Substitutions in a minibinder against a Burkholderiaceae histidine kinase

The target was a histidine kinase from Burkholderiaceae.

Target sequence: MHIGRISTQPVESCTAECSAFELADRMRHAHVGDIVVIEYRNGEAIPIGLVTDRDLVIEVMARGDDPGDVTAGQIMSRGLVVVSDTDEIGVALEEMRRSGIRRLPVVDDAGRLAGIVTLDDIVEHLAGLLGGVAEVGKLQQIEEQRFRA

Starting binder: MKPTEMDLLEMEMVVYRQIEAVFAEKPEGKKSKKAQAKALEELRAELARLRKEYREVRRENKAQ

Computed backbone of the complex, before any changes:
Amino acid sequence: MHIGRISTQPVESCTAECSAFELADRMRHAHVGDIVVIEYRNGEAIPIGLVTDRDLVIEVMARGDDPGDVTAGQIMSRGLVVVSDTDEIGVALEEMRRSGIRRLPVVDDAGRLAGIVTLDDIVEHLAGLLGGVAEVGKLQQIEEQRFRA
Amino acid sequence: MKPTEMDLLEMEMVVYRQIEAVFAEKPEGKKSKKAQAKALEELRAELARLRKEYREVRRENKAQ
């Protein structure tokens, strides 16, 4: 199963110039816990960082900084970890485990932001597969009973 | 009347969203790309001006 099939779109994103105040406002209105920081290269949106609601608490509120005076570029995590939309789900799971994160930006073959994948998305997909396995077993039992009657 | 801290934050949010809108248009051709670059330069200058004014008003308010 390719990540591109289960990733969420549209992705909430901003440029590095976005203030922490705007980040919080956008998170509240879009009901998301993170915003992907992008840079436009040749008109294409390239992910360069991530800001989470936890980052706003730790890097702005706890430091006593004014959210109107701090930007996404100043607080975002550098060394962004991404996965390809053509990677298998197992690649995303291993990266989440290794990095201790629950959400990964998804890129296409040109490195353009294509979506976001979450641990919850993967769990929901796997739960669907387990439900299908149970239905196959149920059908086998029904078939057995029919032939014996 | 002198703008409040909140007035200035709202104004810079409008300008920032205009910057995002300019990027979303994806111009075609050399003249359109030059016009985009000029528009972005002007919007970024305005954003910087508003942010500077915000800091000045905030500093004055805290100096009481």

All structures and rankings here came from prediction, and no affinity was measured.

1. M6F+P27A ranked worse than the starting design, which remained the template. Met6, in the binder's first helix, had rested against target Phe21, while loop residue Pro27 had no lasting contact. The variant could not be placed reliably on the target. A rigid ring may have fitted Phe21 less well than flexible methionine, or losing proline may have loosened the loop.

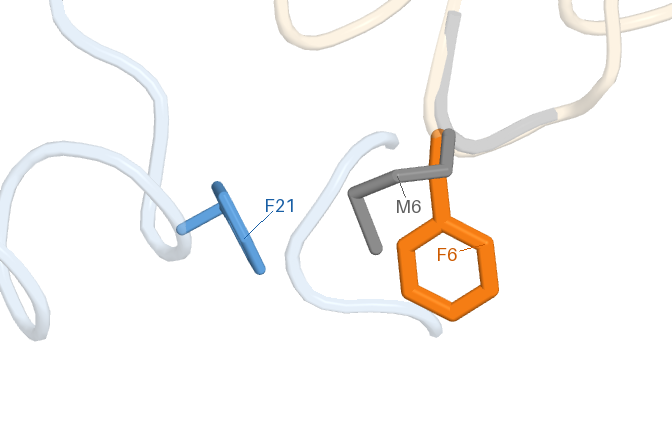
M6F beside target Phe21, overlaid on the template's pose, with the old side chain gray, the new one orange and the target blue. These views use one predicted model apiece and draw its polar contacts as dashes; the text goes by what most predictions agree on, which may be fewer bonds.

2. With F23V+Y54L+R58P, computed binding went down sharply, and no dependable binding mode emerged. Binder Phe23 had leaned on target Tyr40. In the second helix, Tyr54 had hydrogen-bonded to target Asp66 and covered Gly68, while Arg58 formed a salt bridge to the same aspartate. Both polar partners of Asp66 were removed at once, and proline may also have distorted the helix.

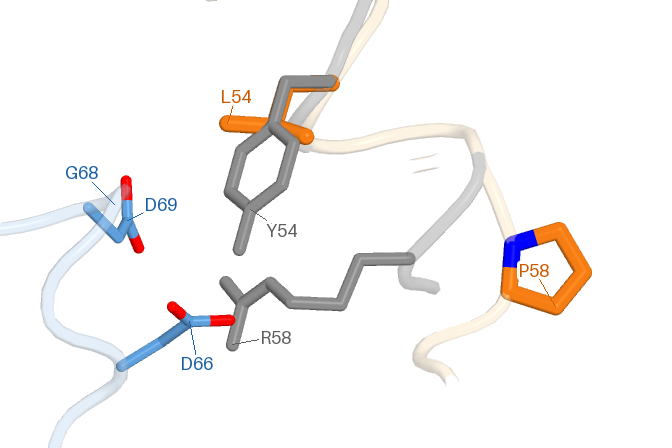
Y54L and R58P on the template's pose, near target Asp66, Gly68 and Asp69.

3. K31G was strongly disfavored by the calculation. Binder Lys31, early in the second helix, had no persistent target partner, so lost contacts did not explain the variant's uncertain placement. Glycine may have made the start of the helix too flexible.

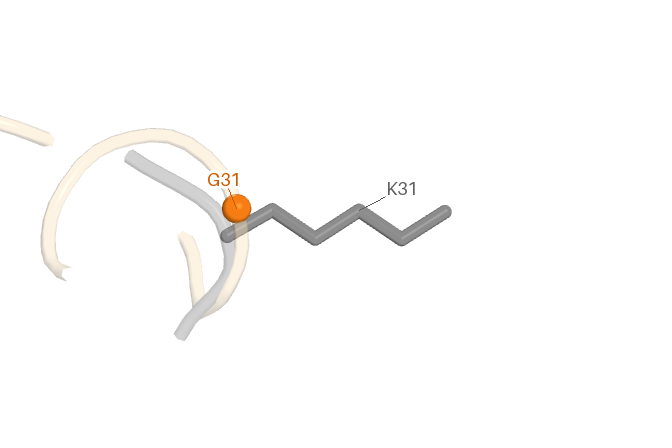
K31G on the template's pose, with no target residue near enough to draw.

4. R58M lowered predicted affinity greatly. Binder Arg58 had lain against target Asp66 and paired with its charge, and the variant had no well-defined position on the target. Methionine kept much of the length but none of the charge, suggesting that the salt bridge mattered here.

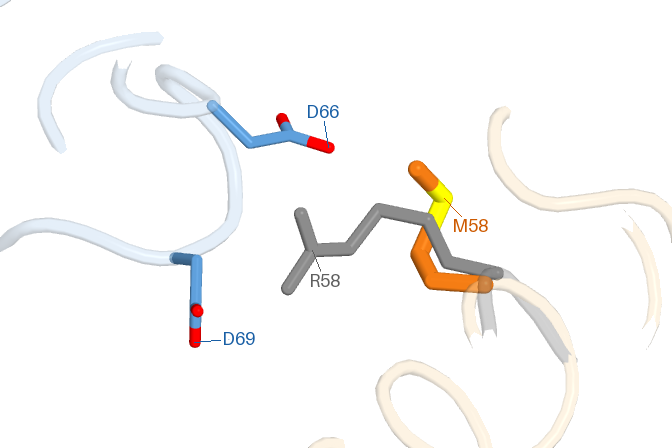
R58M on the template's pose, beside target Asp66 and Asp69.

5. R44L+R51V+Y54G was far inferior by the score. Target Glu17 had been held through its carboxylate by binder Arg44 and through its backbone by Arg51, and neither leucine nor valine could supply those bonds. Glycine also removed the ring lying over target Asp66 and Gly68. Any of these losses could have accounted for the unreliable model.

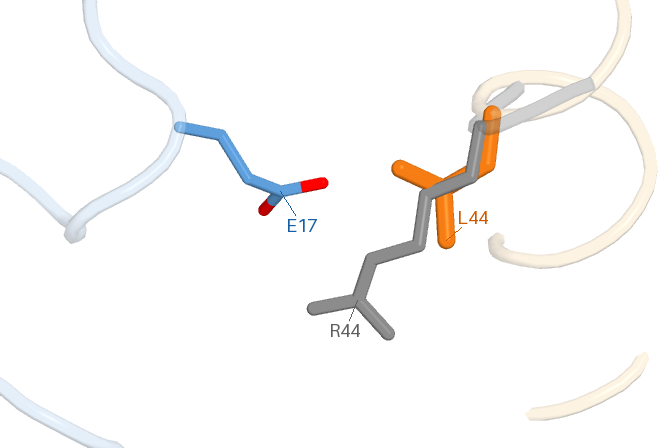
R44L on the template's pose, next to target Glu17.

6. F23M ranked far better and became the template. Where phenylalanine had touched only target Tyr40, Met23 reached both Tyr40 and Thr15. Elsewhere on the first helix, binder Met13 gained contact with target Asp25, and binder Ala24 with Tyr40. The slimmer, more flexible side chain probably allowed the helix to settle more closely against the surface.

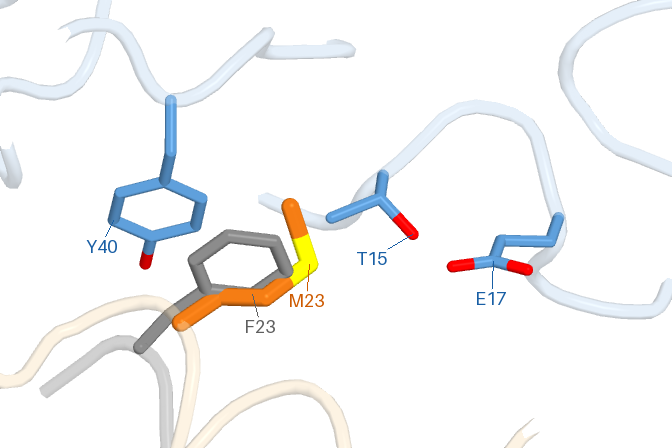
F23M among target Thr15, Glu17 and Tyr40.

7. Predicted affinity decreased steeply with R44N+Y54H, and the binder's placement became uncertain. Asparagine was shorter than Arg44 and lacked the charge for its salt bridge to target Glu17. Histidine kept a ring at position 54 but probably could not reach target Asp66 as the tyrosine hydroxyl had. The two effects could not be separated.

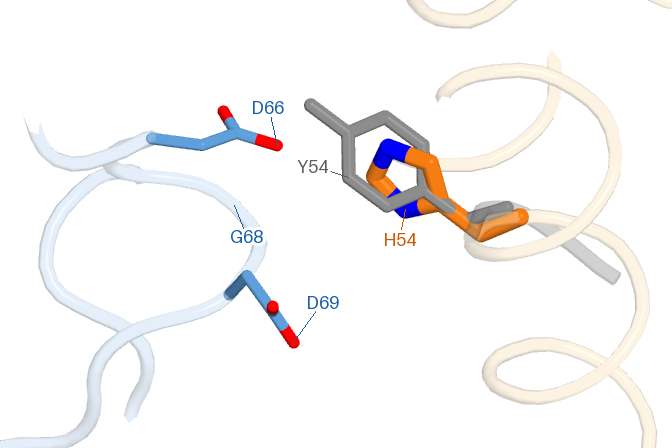
Y54H on the template's pose, with target Asp66, Gly68 and Asp69.

8. M23F+Y54A+R58L ranked far worse, yielding no trustworthy complex. It returned the less favored phenylalanine to the site by target Thr15 and Tyr40, and stripped away the binder's hydrogen bond and salt bridge to target Asp66. Trials 4 and 6 suggested that both ends of the interface suffered.

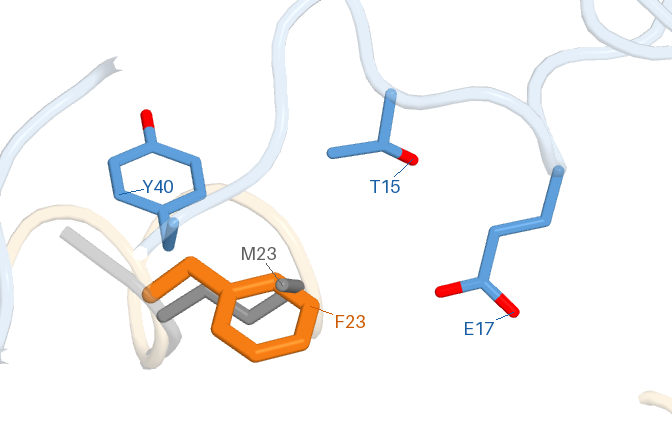
M23F on the template's pose, near target Thr15, Glu17 and Tyr40.

9. The calculation heavily disfavored I19N+E20D+R44K and left its binding mode unresolved. Binder Ile19 had only grazed target Glu17, whereas Glu20 and Arg44 had formed salt bridges with target Arg26 and Glu17, respectively. Both charges were preserved, but on side chains that may have fallen short. Polar asparagine at 19 might also have weakened the binder's own packing.

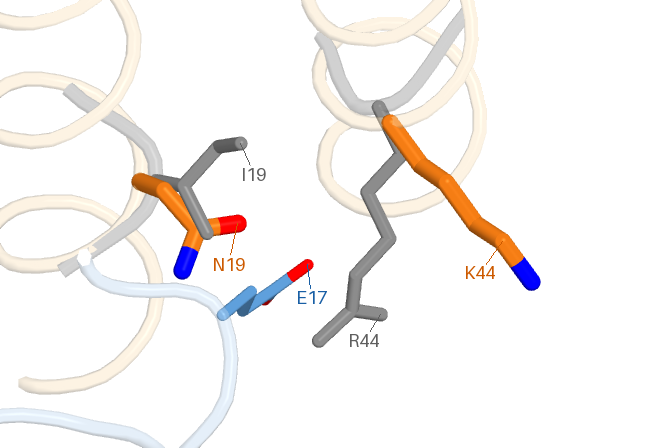
R44K and I19N on the template's pose, around target Glu17.

10. For M13L+K26R+R51Q, computed binding fell a long way. Binder Met13 had spread across target Phe21, Glu22 and Asp25; loop residue Lys26 had met target Gly43 and paired with Glu44; and Arg51 had bonded to the backbone of target Glu17. Branched leucine or shorter glutamine may have fitted poorly, but the model was too uncertain to tell.

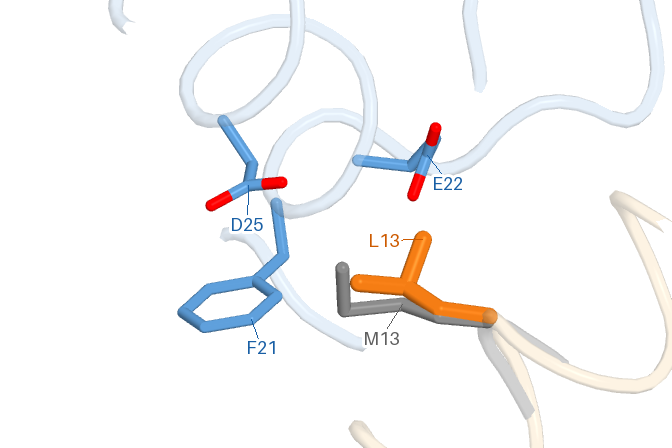
M13L on the template's pose, facing target Phe21, Glu22 and Asp25.

11. D7E+S32A+N61D proved much inferior by the score. None of these binder positions held a stable target contact before or after, so the contacts offered no explanation. One possibility was that the added negative charge at 61 was unwelcome near an acidic target surface.

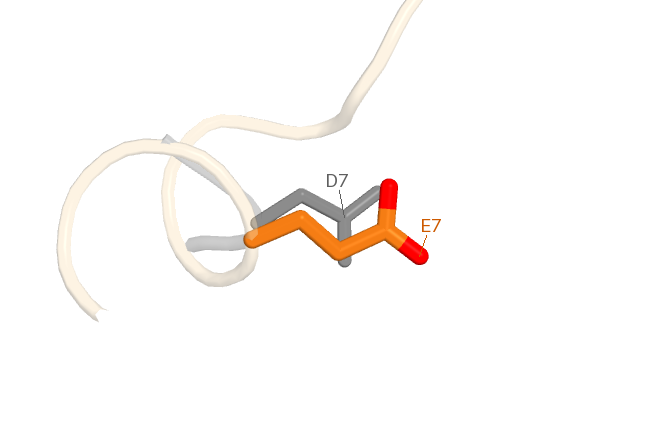
D7E, with no target residue within drawing distance.

12. R44K alone caused a large decrease in predicted affinity. Binder Arg44 had lain along target Glu17 and formed a salt bridge with it, whereas Lys44 kept no steady hold on the target. Positive charge was apparently insufficient, and the site probably depended on arginine's longer reach and broad guanidinium group. This substitution could also have accounted for much of the decline in trial 9.

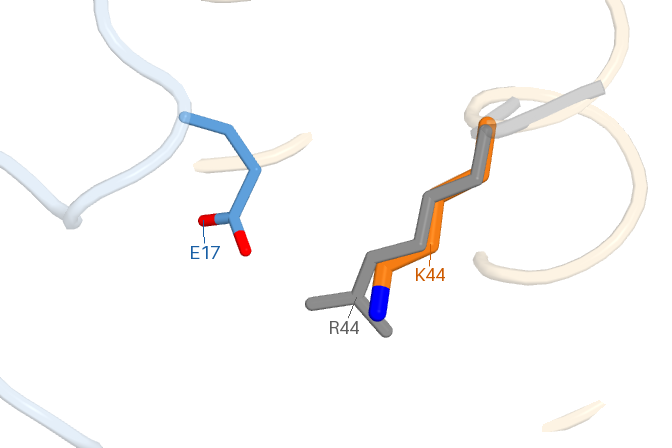
R44K beside target Glu17.

13. E12K+G29S+S32G ranked far below the template and gave no reliable bound arrangement. Binder Glu12 had merely brushed target Gly68, and Gly29 and Ser32 had no regular partners, so the contacts explained little. Taking glycine out of the loop while putting one into the second helix may have disturbed the fold, as might the charge reversal.

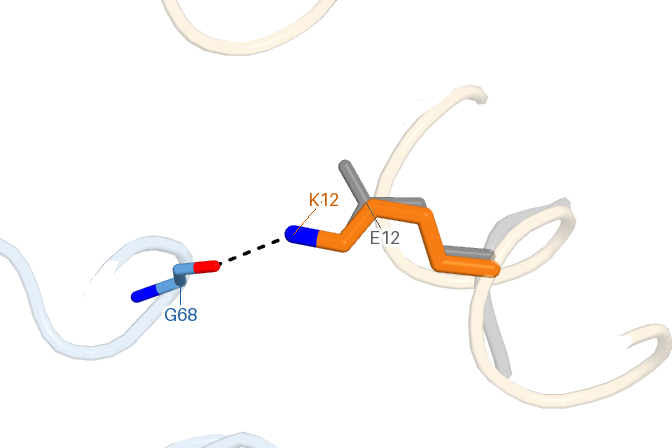
E12K near target Gly68.

14. With Y16T+S32A, computed binding went up, and both substitutions entered the template. Binder Tyr16 had hydrogen-bonded to target Thr15, including its backbone, and pressed against Glu17, Cys18 and Glu22. Thr16 traded all this for a hydrogen bond to Glu22, and binder Arg17 lost its salt bridges to target Glu22 and Asp25. A small polar residue may have suited the site despite these losses. Position 32 still made no lasting contact, but alanine could have stabilized its helix, so neither substitution earned sole credit.

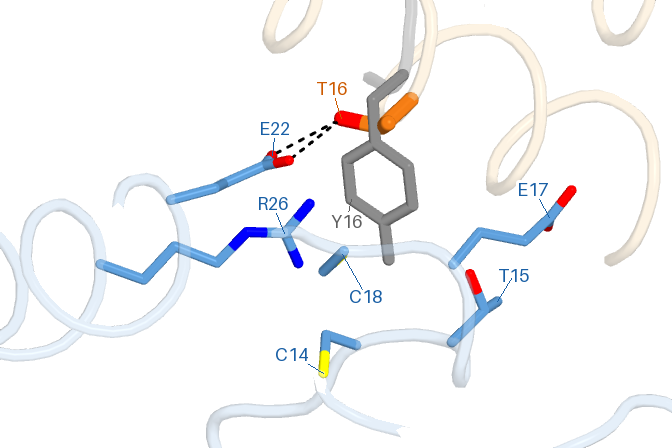
Y16T amid target Cys14, Thr15, Glu17, Cys18, Glu22 and Arg26.

15. R51K was disfavored by the calculation. Lys51 kept the hydrogen bond to the backbone of target Glu17, while binder Thr16 gained packing against target Cys18 and Glu22, and binder Leu47 against Glu17. The contacts therefore did not account for the decline, though arginine may have offered better hydrogen-bond geometry.

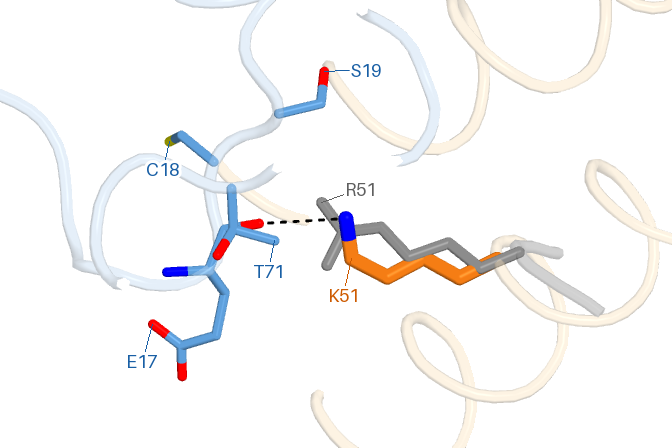
R51K with target Glu17, Cys18, Ser19 and Thr71.

16. K26R+R51L+R55Q sent predicted affinity far down, and the complex was poorly defined. The binder's loop kept its positive charge near target Gly43 and Glu44. Leucine, however, could not replace Arg51's hydrogen bond to target Glu17, nor glutamine Arg55's salt bridge to target Asp69. Removing two positive charges facing this acidic surface was a plausible cause.

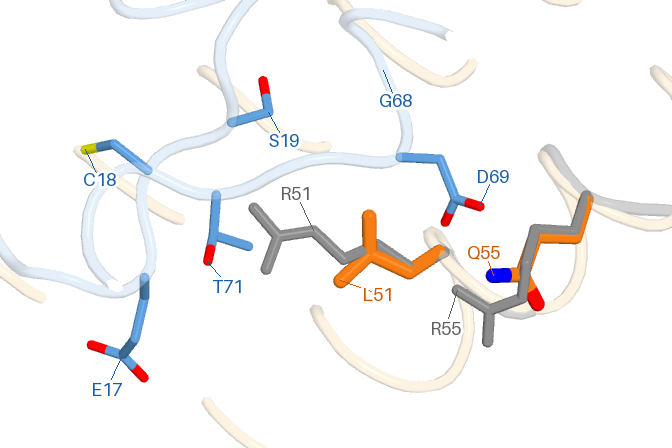
R51L and R55Q on the template's pose, by target Glu17, Cys18, Ser19, Gly68, Asp69 and Thr71.

17. By the score, M13R+R17Y+R51S was far inferior, with no convincing placement. A charged group replaced binder Met13 against target Phe21, and serine was probably too short to inherit Arg51's bond to the target backbone. Binder Arg17 had by then paired with target Glu12 while lying against the like-charged target Arg26, so tyrosine removed an attraction along with a possible repulsion.

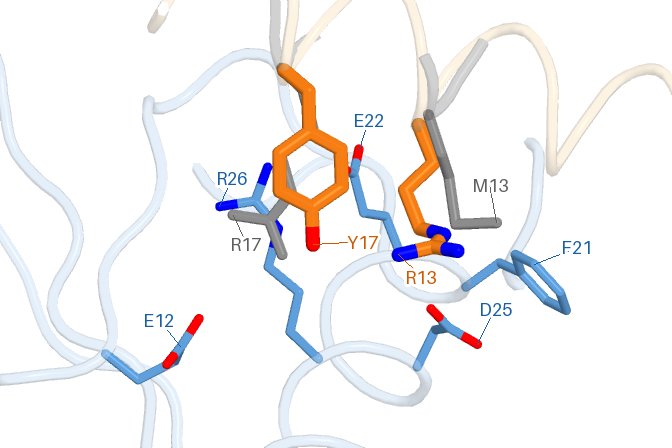
M13R and R17Y on the template's pose, with target Glu12, Phe21, Glu22, Asp25 and Arg26.

18. Predicted affinity increased with D7E+M23A+R58K, and all three were carried forward. Binder Ala23 still touched target Tyr40, as methionine had, and Lys58 retained the salt bridge to target Asp66 without arginine's additional packing. Position 7 remained without a steady partner, while binder Leu47 gained contact with target Glu17. No substitution was isolated, but a methyl group appeared sufficient at 23, and the contrast with R58M pointed to charge as the need at 58.

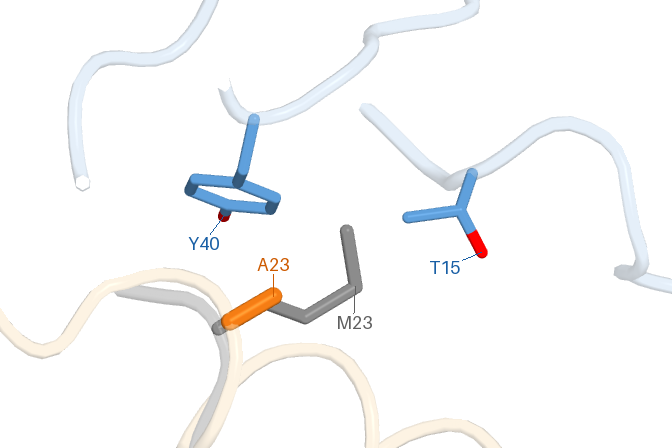
M23A next to target Thr15 and Tyr40.

19. A24W ranked worse and was not kept. Binder Ala24 had sat against target Tyr40, whereas Trp24 lay on target Ile38 and Ala45 instead. The bulky indole found hydrophobic partners, but these apparently did not compensate for alanine's close fit at Tyr40.

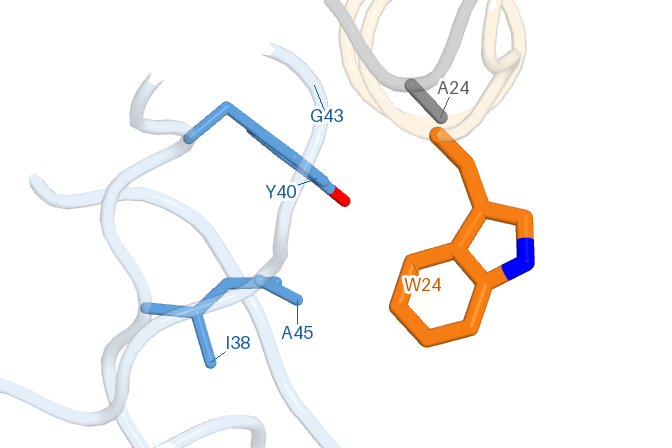
A24W among target Ile38, Tyr40, Gly43 and Ala45.

The best design overall came from trial 18. It carried D7E+Y16T+F23A+S32A+R58K relative to the start, ranked far better than that design, and had a confidently predicted interface.

Final binder: MKPTEMELLEMEMVVTRQIEAVAAEKPEGKKAKKAQAKALEELRAELARLRKEYREVKRENKAQ

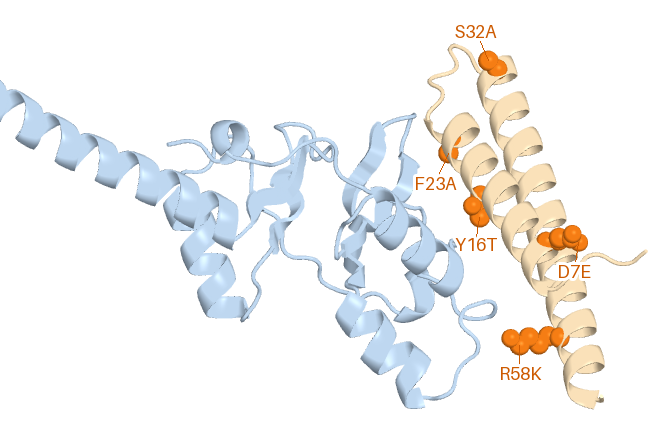
The final complex, with the target pale blue, the binder pale orange and side chains that differ from the start as orange spheres.

The predictions favored a second helix that presented positive charges and hydrogen-bond donors to the target's acidic residues: binder Arg44 and Arg51 to Glu17, Tyr54 and a basic residue at 58 to Asp66, and Arg55 to Asp69. Lysine served at 58 but was disfavored at 51 and strongly so at 44. The case for Tyr54 and Arg55 was less direct, since they were changed only in combinations.

On the first helix, the favored design kept Met6, Leu9 and Met13 around target Phe21, and Glu20 opposite target Arg26. It paired a small polar residue at 16 with target Glu22, and offered target Tyr40 small or flexible nonpolar side chains at 23 and 24. The predictions argued against bulky aromatics at those two positions, against neutralizing the second helix's basic contacts, and against glycine near the start of that helix, even where it did not touch the target.